# Side-chain swaps in a nanobody against a Xanthomonadaceae LexA family protein

Target, a LexA family protein from Xanthomonadaceae: MATFFAQADTGTSMVGFGIRPGDTLIVDRSRTPRSGDIVMVNWEGGFTVKKLVQRRGRFELHSSAEDIPPIIVPPDIELDVWGVVTWSFTRHA

Starting nanobody, numbered sequentially like the target: EVQLVESGGGLVQPGGSLRLSCTTSTSVSRILANGWYRQAPGKQRELVASIASDGSTEYADSMKGRFTISRDNARNTVFLEMNNLTTEDTAVYYCNAFVLTPNGRLRSYWGQGTQVTVSS

None of these binders was made or assayed, so every structure and outcome is a prediction.

## Phe98Ile and Ser108Arg

As I see it, Phe98Ile with Ser108Arg, both in CDR3, was a large loss for predicted binding. Phe98 had rested against target Gln54, Gly57, Arg58 and Phe59, while Ser108 hydrogen-bonded to the Gly57 backbone. The mutant had no reliable placement, perhaps because it gave up a flat ring and added positive charge near an arginine-rich loop.

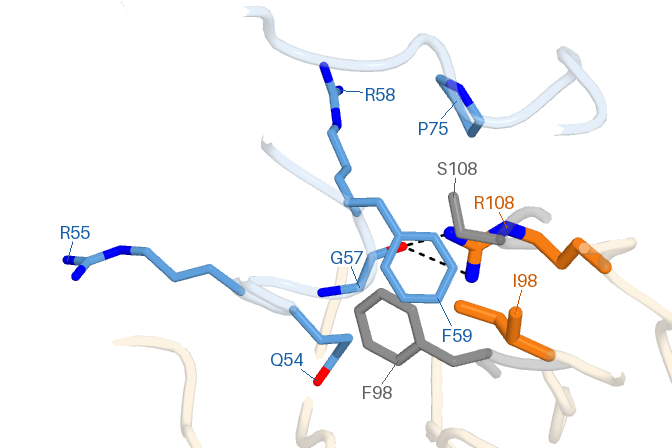
Phe98Ile and Ser108Arg near target Gln54, Gly57 and Phe59, with old side chains gray, new ones orange and target residues blue. Each close-up shows one of several predicted models, with close polar atoms joined by dashes; the description keeps to bonds found in a majority of the models.

## Gly104Arg and Leu106Ile

The CDR3 swaps Gly104Arg and Leu106Ile were favorable for modelled binding, and this mutant became the current lead. Gly104 had only grazed target Val81. Arg104 hydrogen-bonded to the backbone of target Arg29, Arg31, Val81 and Trp82, despite the like charge of Arg29. Ile106 lost leucine's contacts with target Pro33 and Leu52 but kept Phe59, Leu79 and Val81, including the backbone bond to Leu79.

Arginine's reach and hydrogen-bond donors plausibly helped, though the swaps came together and the whole binder shifted.

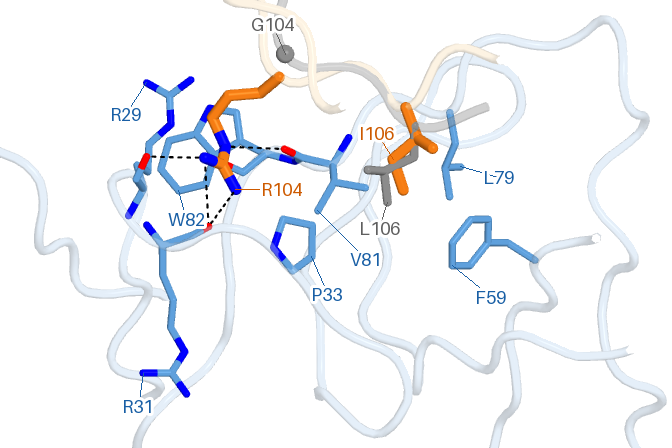
Gly104Arg and Leu106Ile beside target Arg29, Phe59, Leu79, Val81 and Trp82.

## Ser53Gly and Arg104Gly

The Ser53Gly, Arg104Gly mutant was predicted to bind far less tightly than the current lead. Glycine could supply neither the hydrogen bond from CDR2's Ser53 to target Arg34 nor Arg104's side-chain bonds, and no dependable complex emerged. The starting design had docked with Gly104, so that residue alone did not rule out an interface.

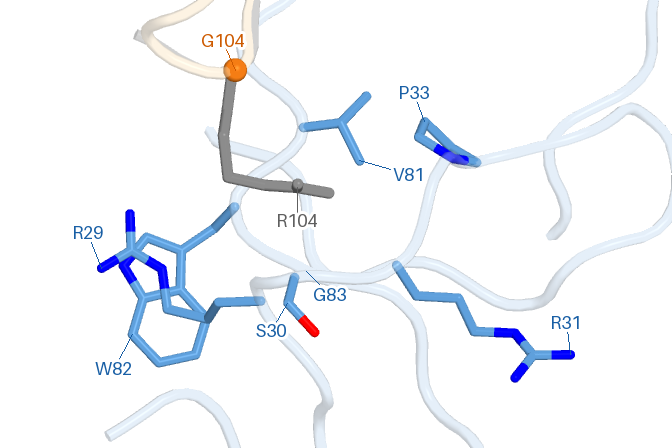
Arg104Gly near target Arg29, Arg31, Val81 and Trp82.

## Leu32Phe and Phe98Val

Following Leu32Phe and Phe98Val, the binder was expected to hold the target much more weakly. Leu32 in CDR1 had touched target Thr32, Pro33 and Phe59, and Phe98 lay against Gly57 and Phe59. The mutant's position was unresolved. My guess is that enlarging one residue and shrinking the other spoiled their shared fit around Phe59.

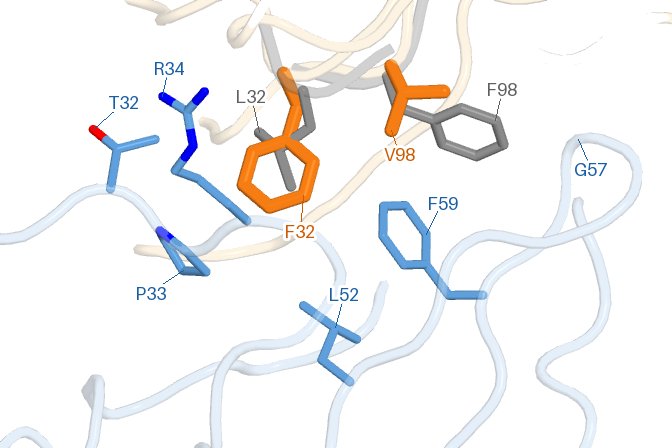
Leu32Phe and Phe98Val around target Thr32, Pro33 and Phe59.

## Tyr59Asp and Arg104Leu

With Tyr59Asp and Arg104Leu introduced, computed affinity fell sharply, and the binder found no convincing position. Its Tyr59, in CDR2, had made no lasting target contact. That points toward position 104, where leucine cannot donate side-chain hydrogen bonds, although Asp59 might also have disturbed the nanobody itself.

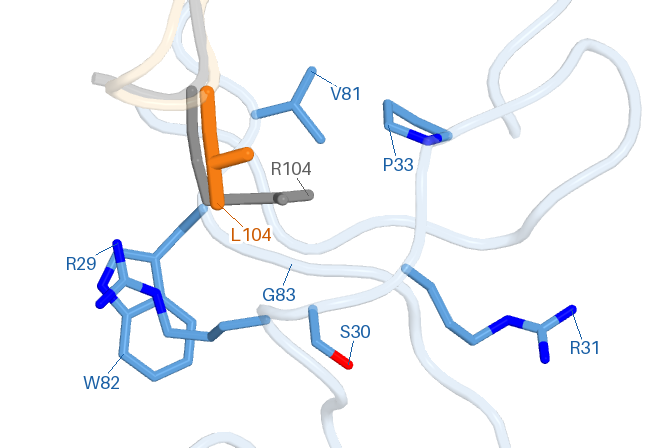
Arg104Leu near target Arg29, Arg31 and Trp82.

## Leu32Lys and Arg104Glu

Next came Leu32Lys with Arg104Glu, a far looser predicted binder than the current lead, with no trustworthy docking. Glutamate might seem a natural partner for target Arg29, but it cannot donate to backbone carbonyls as arginine can. Lys32 also brought charge to a residue that had lain against target Pro33 and Phe59.

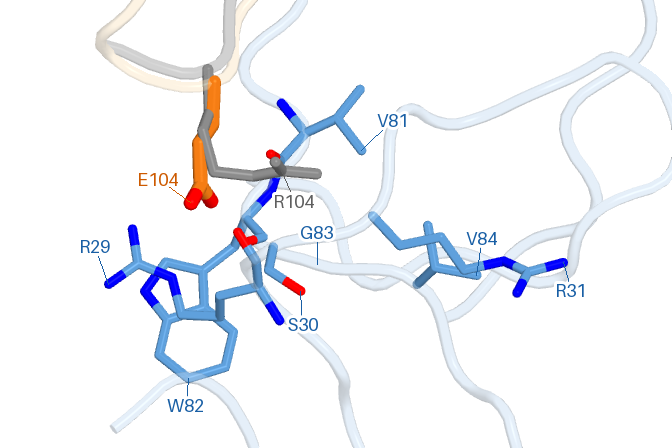
Arg104Glu laid onto the earlier design's pose, near target Arg29, Arg31 and Val81.

## Glu58Asp and Arg107Ile

I read Glu58Asp with Arg107Ile as a loss for predicted binding. In CDR2, Asp58 kept the hydrogen bond to the target's Arg56 backbone and leaned on Arg56 instead of Arg55. In CDR3, Ile107 still touched target Glu78 but could not form arginine's salt bridge. That seems the likelier cost, even though binder Arg105 picked up a bridge to Glu78.

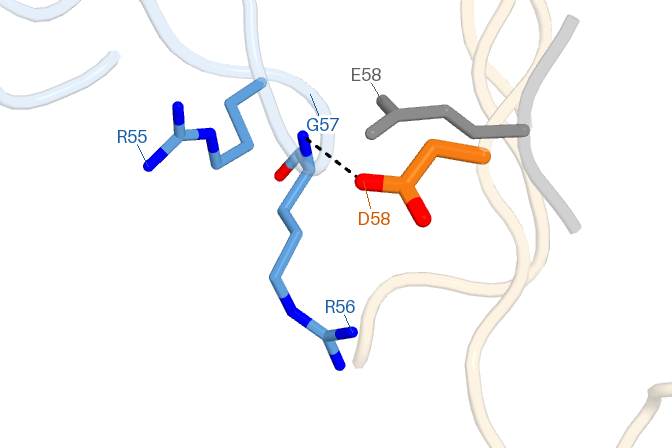
Glu58Asp beside target Arg55, Arg56 and Gly57.

## Arg105Tyr and Ile106Tyr

Arg105Tyr and Ile106Tyr in CDR3 were strongly unfavorable for modelled binding, leaving no credible complex. Arg105 had run along target Glu78 and Leu79 and paired with Asp80, a salt bridge that tyrosine cannot make. A second tyrosine may have been too bulky for Ile106's place among target Phe59, Leu79 and Val81.

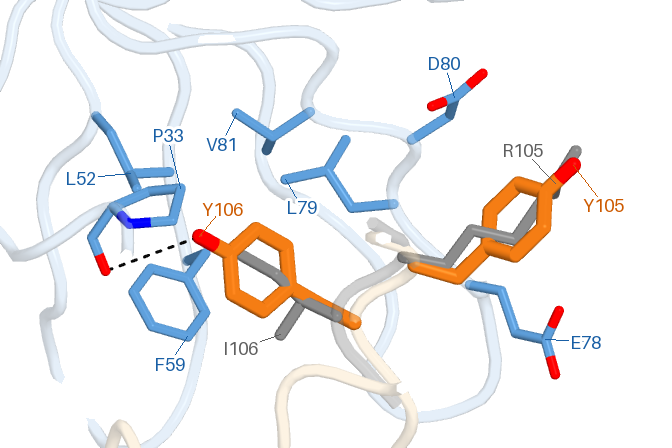
Arg105Tyr and Ile106Tyr near target Phe59, Leu79, Asp80 and Val81.

## Arg104Gln and Ile106Tyr

The Arg104Gln, Ile106Tyr mutant was computed to bind much less tightly than the current lead and could not be placed reliably. Glutamine donates hydrogen bonds but is shorter than arginine, so it may not have reached the same target backbone. Tyr106 again fell under suspicion, though it was never tried alone.

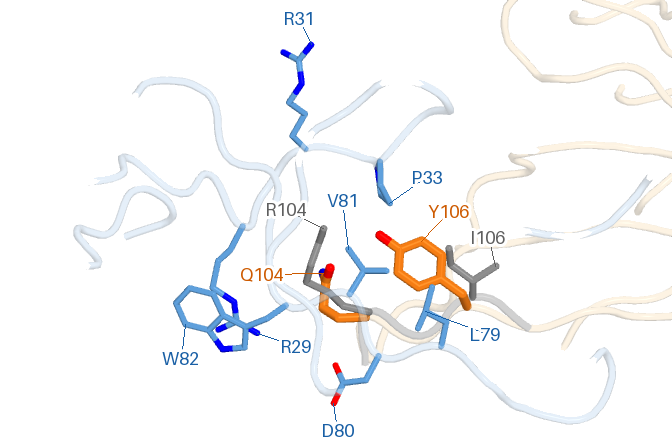
Arg104Gln and Ile106Tyr laid onto the earlier design's pose, near target Arg29, Leu79 and Val81.

## Leu32Arg and Ser53Lys

After Leu32Arg and Ser53Lys, expected binding was far weaker, with no settled arrangement. Lys53 replaced the hydrogen-bond partner of target Arg34 with a like charge, and Arg32 put another charge where leucine had met Pro33 and Phe59. Repulsion and the cost of burying charge are both plausible.

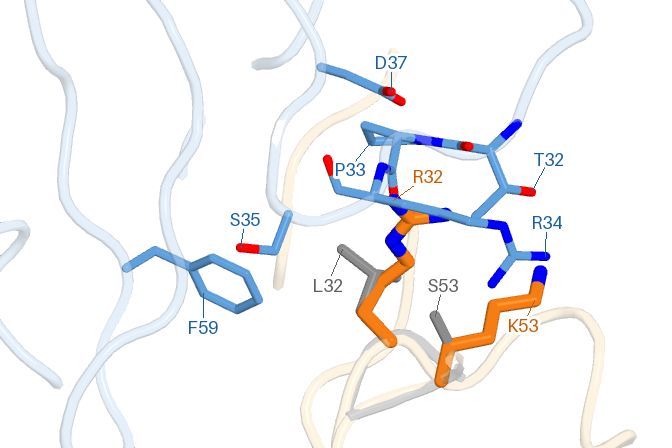
Leu32Arg and Ser53Lys laid onto the earlier design's pose, near target Pro33, Arg34 and Phe59.

## Tyr59Gly and Arg105Asn

With Tyr59Gly and Arg105Asn in place, predicted affinity dropped steeply. Binder position 59 had no consistent target contact before or after. Asn105 hydrogen-bonded to target Glu78 and touched Leu79, but the Asp80 salt bridge was gone. I suspect that charge pair mattered, though glycine could also have loosened the nanobody's fold.

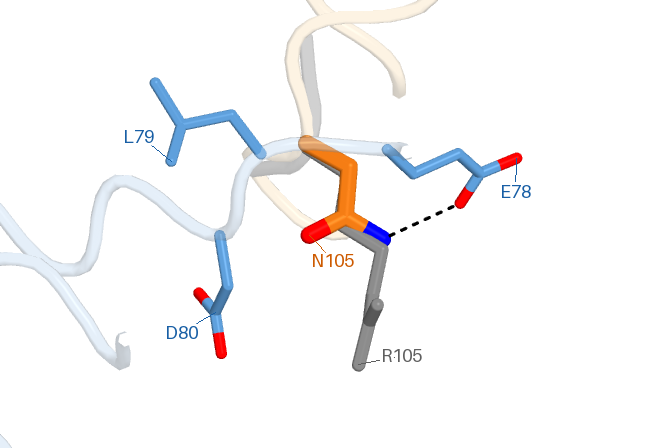
Arg105Asn beside target Glu78, Leu79 and Asp80.

## Leu100Trp and Ile106Asp

Leu100Trp with Ile106Asp, both in CDR3, gave a much looser predicted binder, whose position stayed uncertain. Leu100 had rested on target Thr32 and Pro33. Tryptophan may have crowded them, but aspartate is the more obvious suspect, since burying a carboxylate among target Phe59, Leu79 and Val81 would be costly.

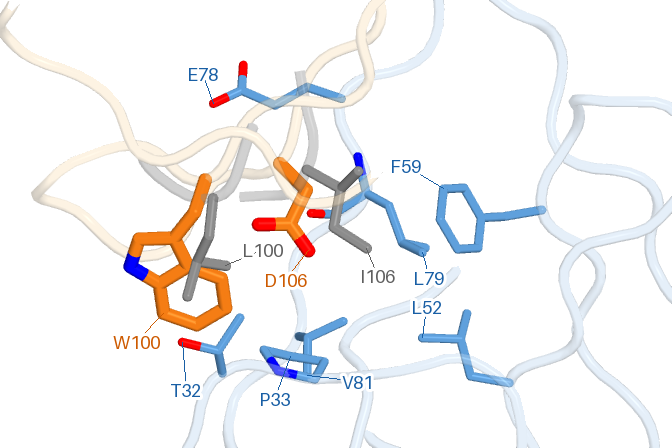
Leu100Trp and Ile106Asp near target Thr32, Pro33, Phe59 and Leu79.

## Ser50Asn and Phe98Ile

To my eye, Ser50Asn with Phe98Ile was a large loss for computed binding. Position 50 in CDR2 only brushed target Gln54 and Gly57 with either residue. Ile98 kept Phe59 but lost Gly57. These modest changes don't explain so large a drop, although every mutant lacking the ring at 98 fared poorly.

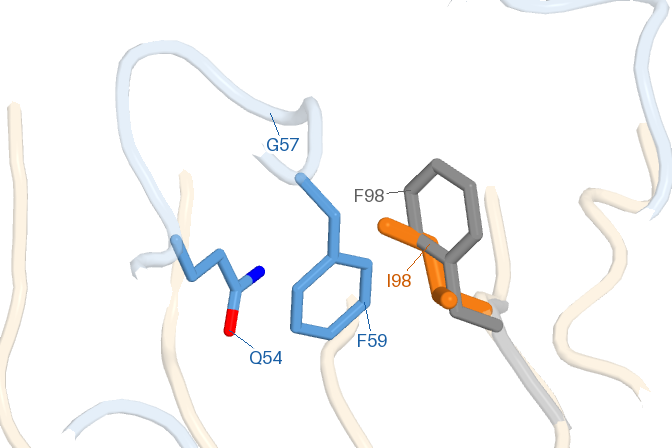
Phe98Ile near target Gln54, Gly57 and Phe59.

## Ser53Trp and Leu100Tyr

Ser53Trp and Leu100Tyr were favorable for predicted binding, and both went into the current lead. Trp53 gave up serine's hydrogen bond but still lay against target Arg34, a reasonable partner for an aromatic ring. Tyr100 kept target Thr32 and Pro33 and reached on to Val81, hydrogen-bonding to its backbone. Either swap could have supplied the gain.

Elsewhere, binder Ile106 gained contact with target Leu52, while binder Leu32 left Thr32 and Pro33, so those last contacts were evidently dispensable.

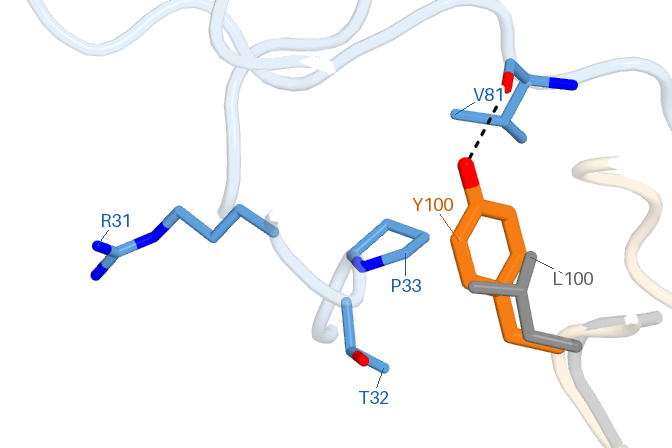
Leu100Tyr beside target Thr32, Pro33 and Val81.

## Ser29Pro and Ile31Leu

The Ser29Pro, Ile31Leu mutant was predicted to bind more tightly than the current lead and replaced it. Within CDR1, Pro29 lost serine's backbone hydrogen bond to target Arg34, while Leu31 kept isoleucine's. Binder Phe98 also drew away from target Gly57. The contacts don't explain the gain, but proline may have stiffened the loop in a useful shape.

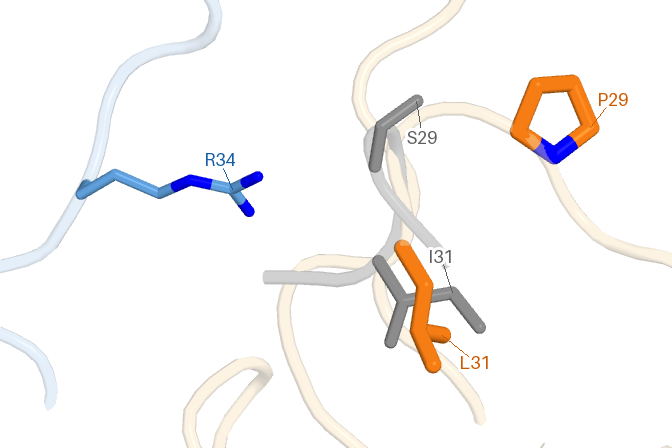
Ser29Pro and Ile31Leu near target Arg34.

## Trp53Asp and Ile106Arg

Following Trp53Asp and Ile106Arg, the binder was expected to bind far more weakly, and no firm docking emerged. Aspartate could in principle have paired with target Arg34, but it sacrificed tryptophan's broad surface. Arginine probably suited the greasy patch of target Leu52, Phe59, Leu79 and Val81 as poorly as aspartate had.

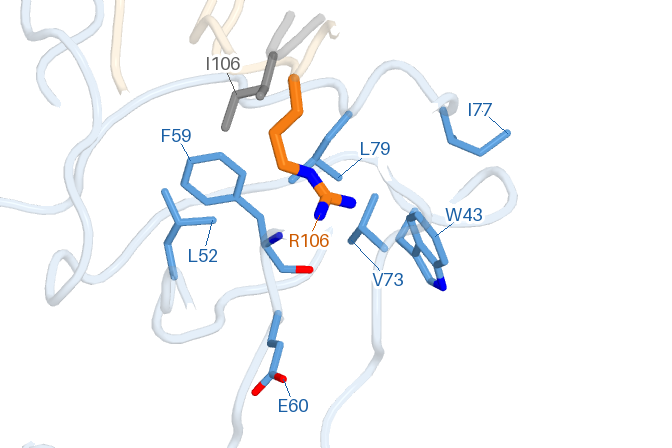
Ile106Arg laid onto the earlier design's pose, near target Leu52, Phe59 and Leu79.

## Leu31Glu and Tyr100Lys

With Leu31Glu and Tyr100Lys introduced, modelled affinity fell a long way. Glu31 lost the backbone bond to target Arg34. Lys100 only skimmed Thr32, giving up tyrosine's hold on Pro33 and Val81. The binder shifted, and its Leu47 and Glu58 let go of the target's Arg56 loop. Charged side chains were apparently poor substitutes in this pair of positions.

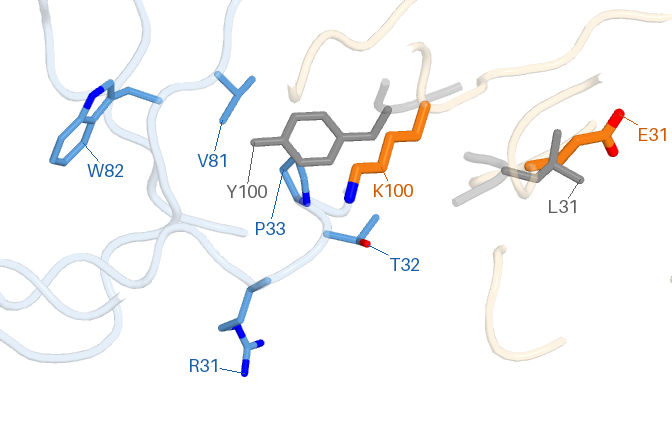
Leu31Glu and Tyr100Lys near target Thr32, Pro33 and Val81.

## The final design

The best design carried Ser29Pro, Ile31Leu, Ser53Trp, Leu100Tyr, Gly104Arg and Leu106Ile. It had a well-defined modelled interface and was predicted to bind far better than the starting nanobody.

Final sequence: EVQLVESGGGLVQPGGSLRLSCTTSTSVPRLLANGWYRQAPGKQRELVASIAWDGSTEYADSMKGRFTISRDNARNTVFLEMNNLTTEDTAVYYCNAFVYTPNRRIRSYWGQGTQVTVSS

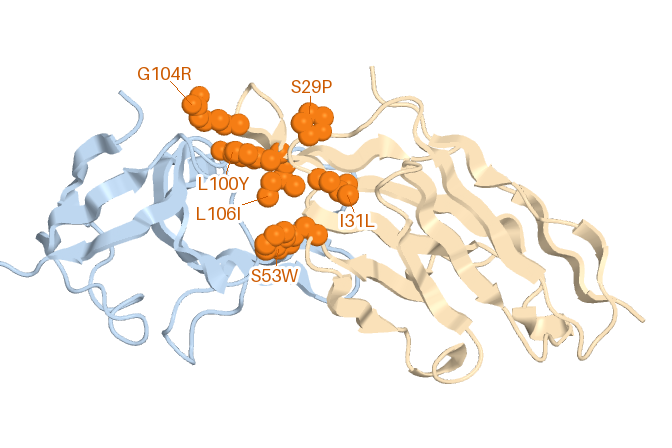
The final complex, with the target pale blue, the binder pale orange and side chains that differ from the start as orange spheres.

## What this target wants

The predictions favor a CDR3 that runs along target Glu78 to Val81, with backbone hydrogen bonds from binder positions 104 and 106. They favor an aliphatic residue such as Ile106 against target Leu52, Phe59, Leu79 and Val81, with binder Leu32 and Phe98 also covering Phe59. Around it, they favor arginine at 104 for the target's Arg29 backbone, and at 105 and 107 for salt bridges to Asp80 and Glu78. Aromatics suit the edges, with Tyr100 on target Thr32, Pro33 and Val81, and Trp53 on Arg34. Pro29 and Leu31 were favored together in CDR1, for less clear reasons.

The predictions argue against charge or extra bulk at binder positions 32 and 106, smaller aliphatics at 98, charge at 53 or 100, and removing those CDR3 arginines. Every swap came paired with another, so each preference for a single position remains an inference.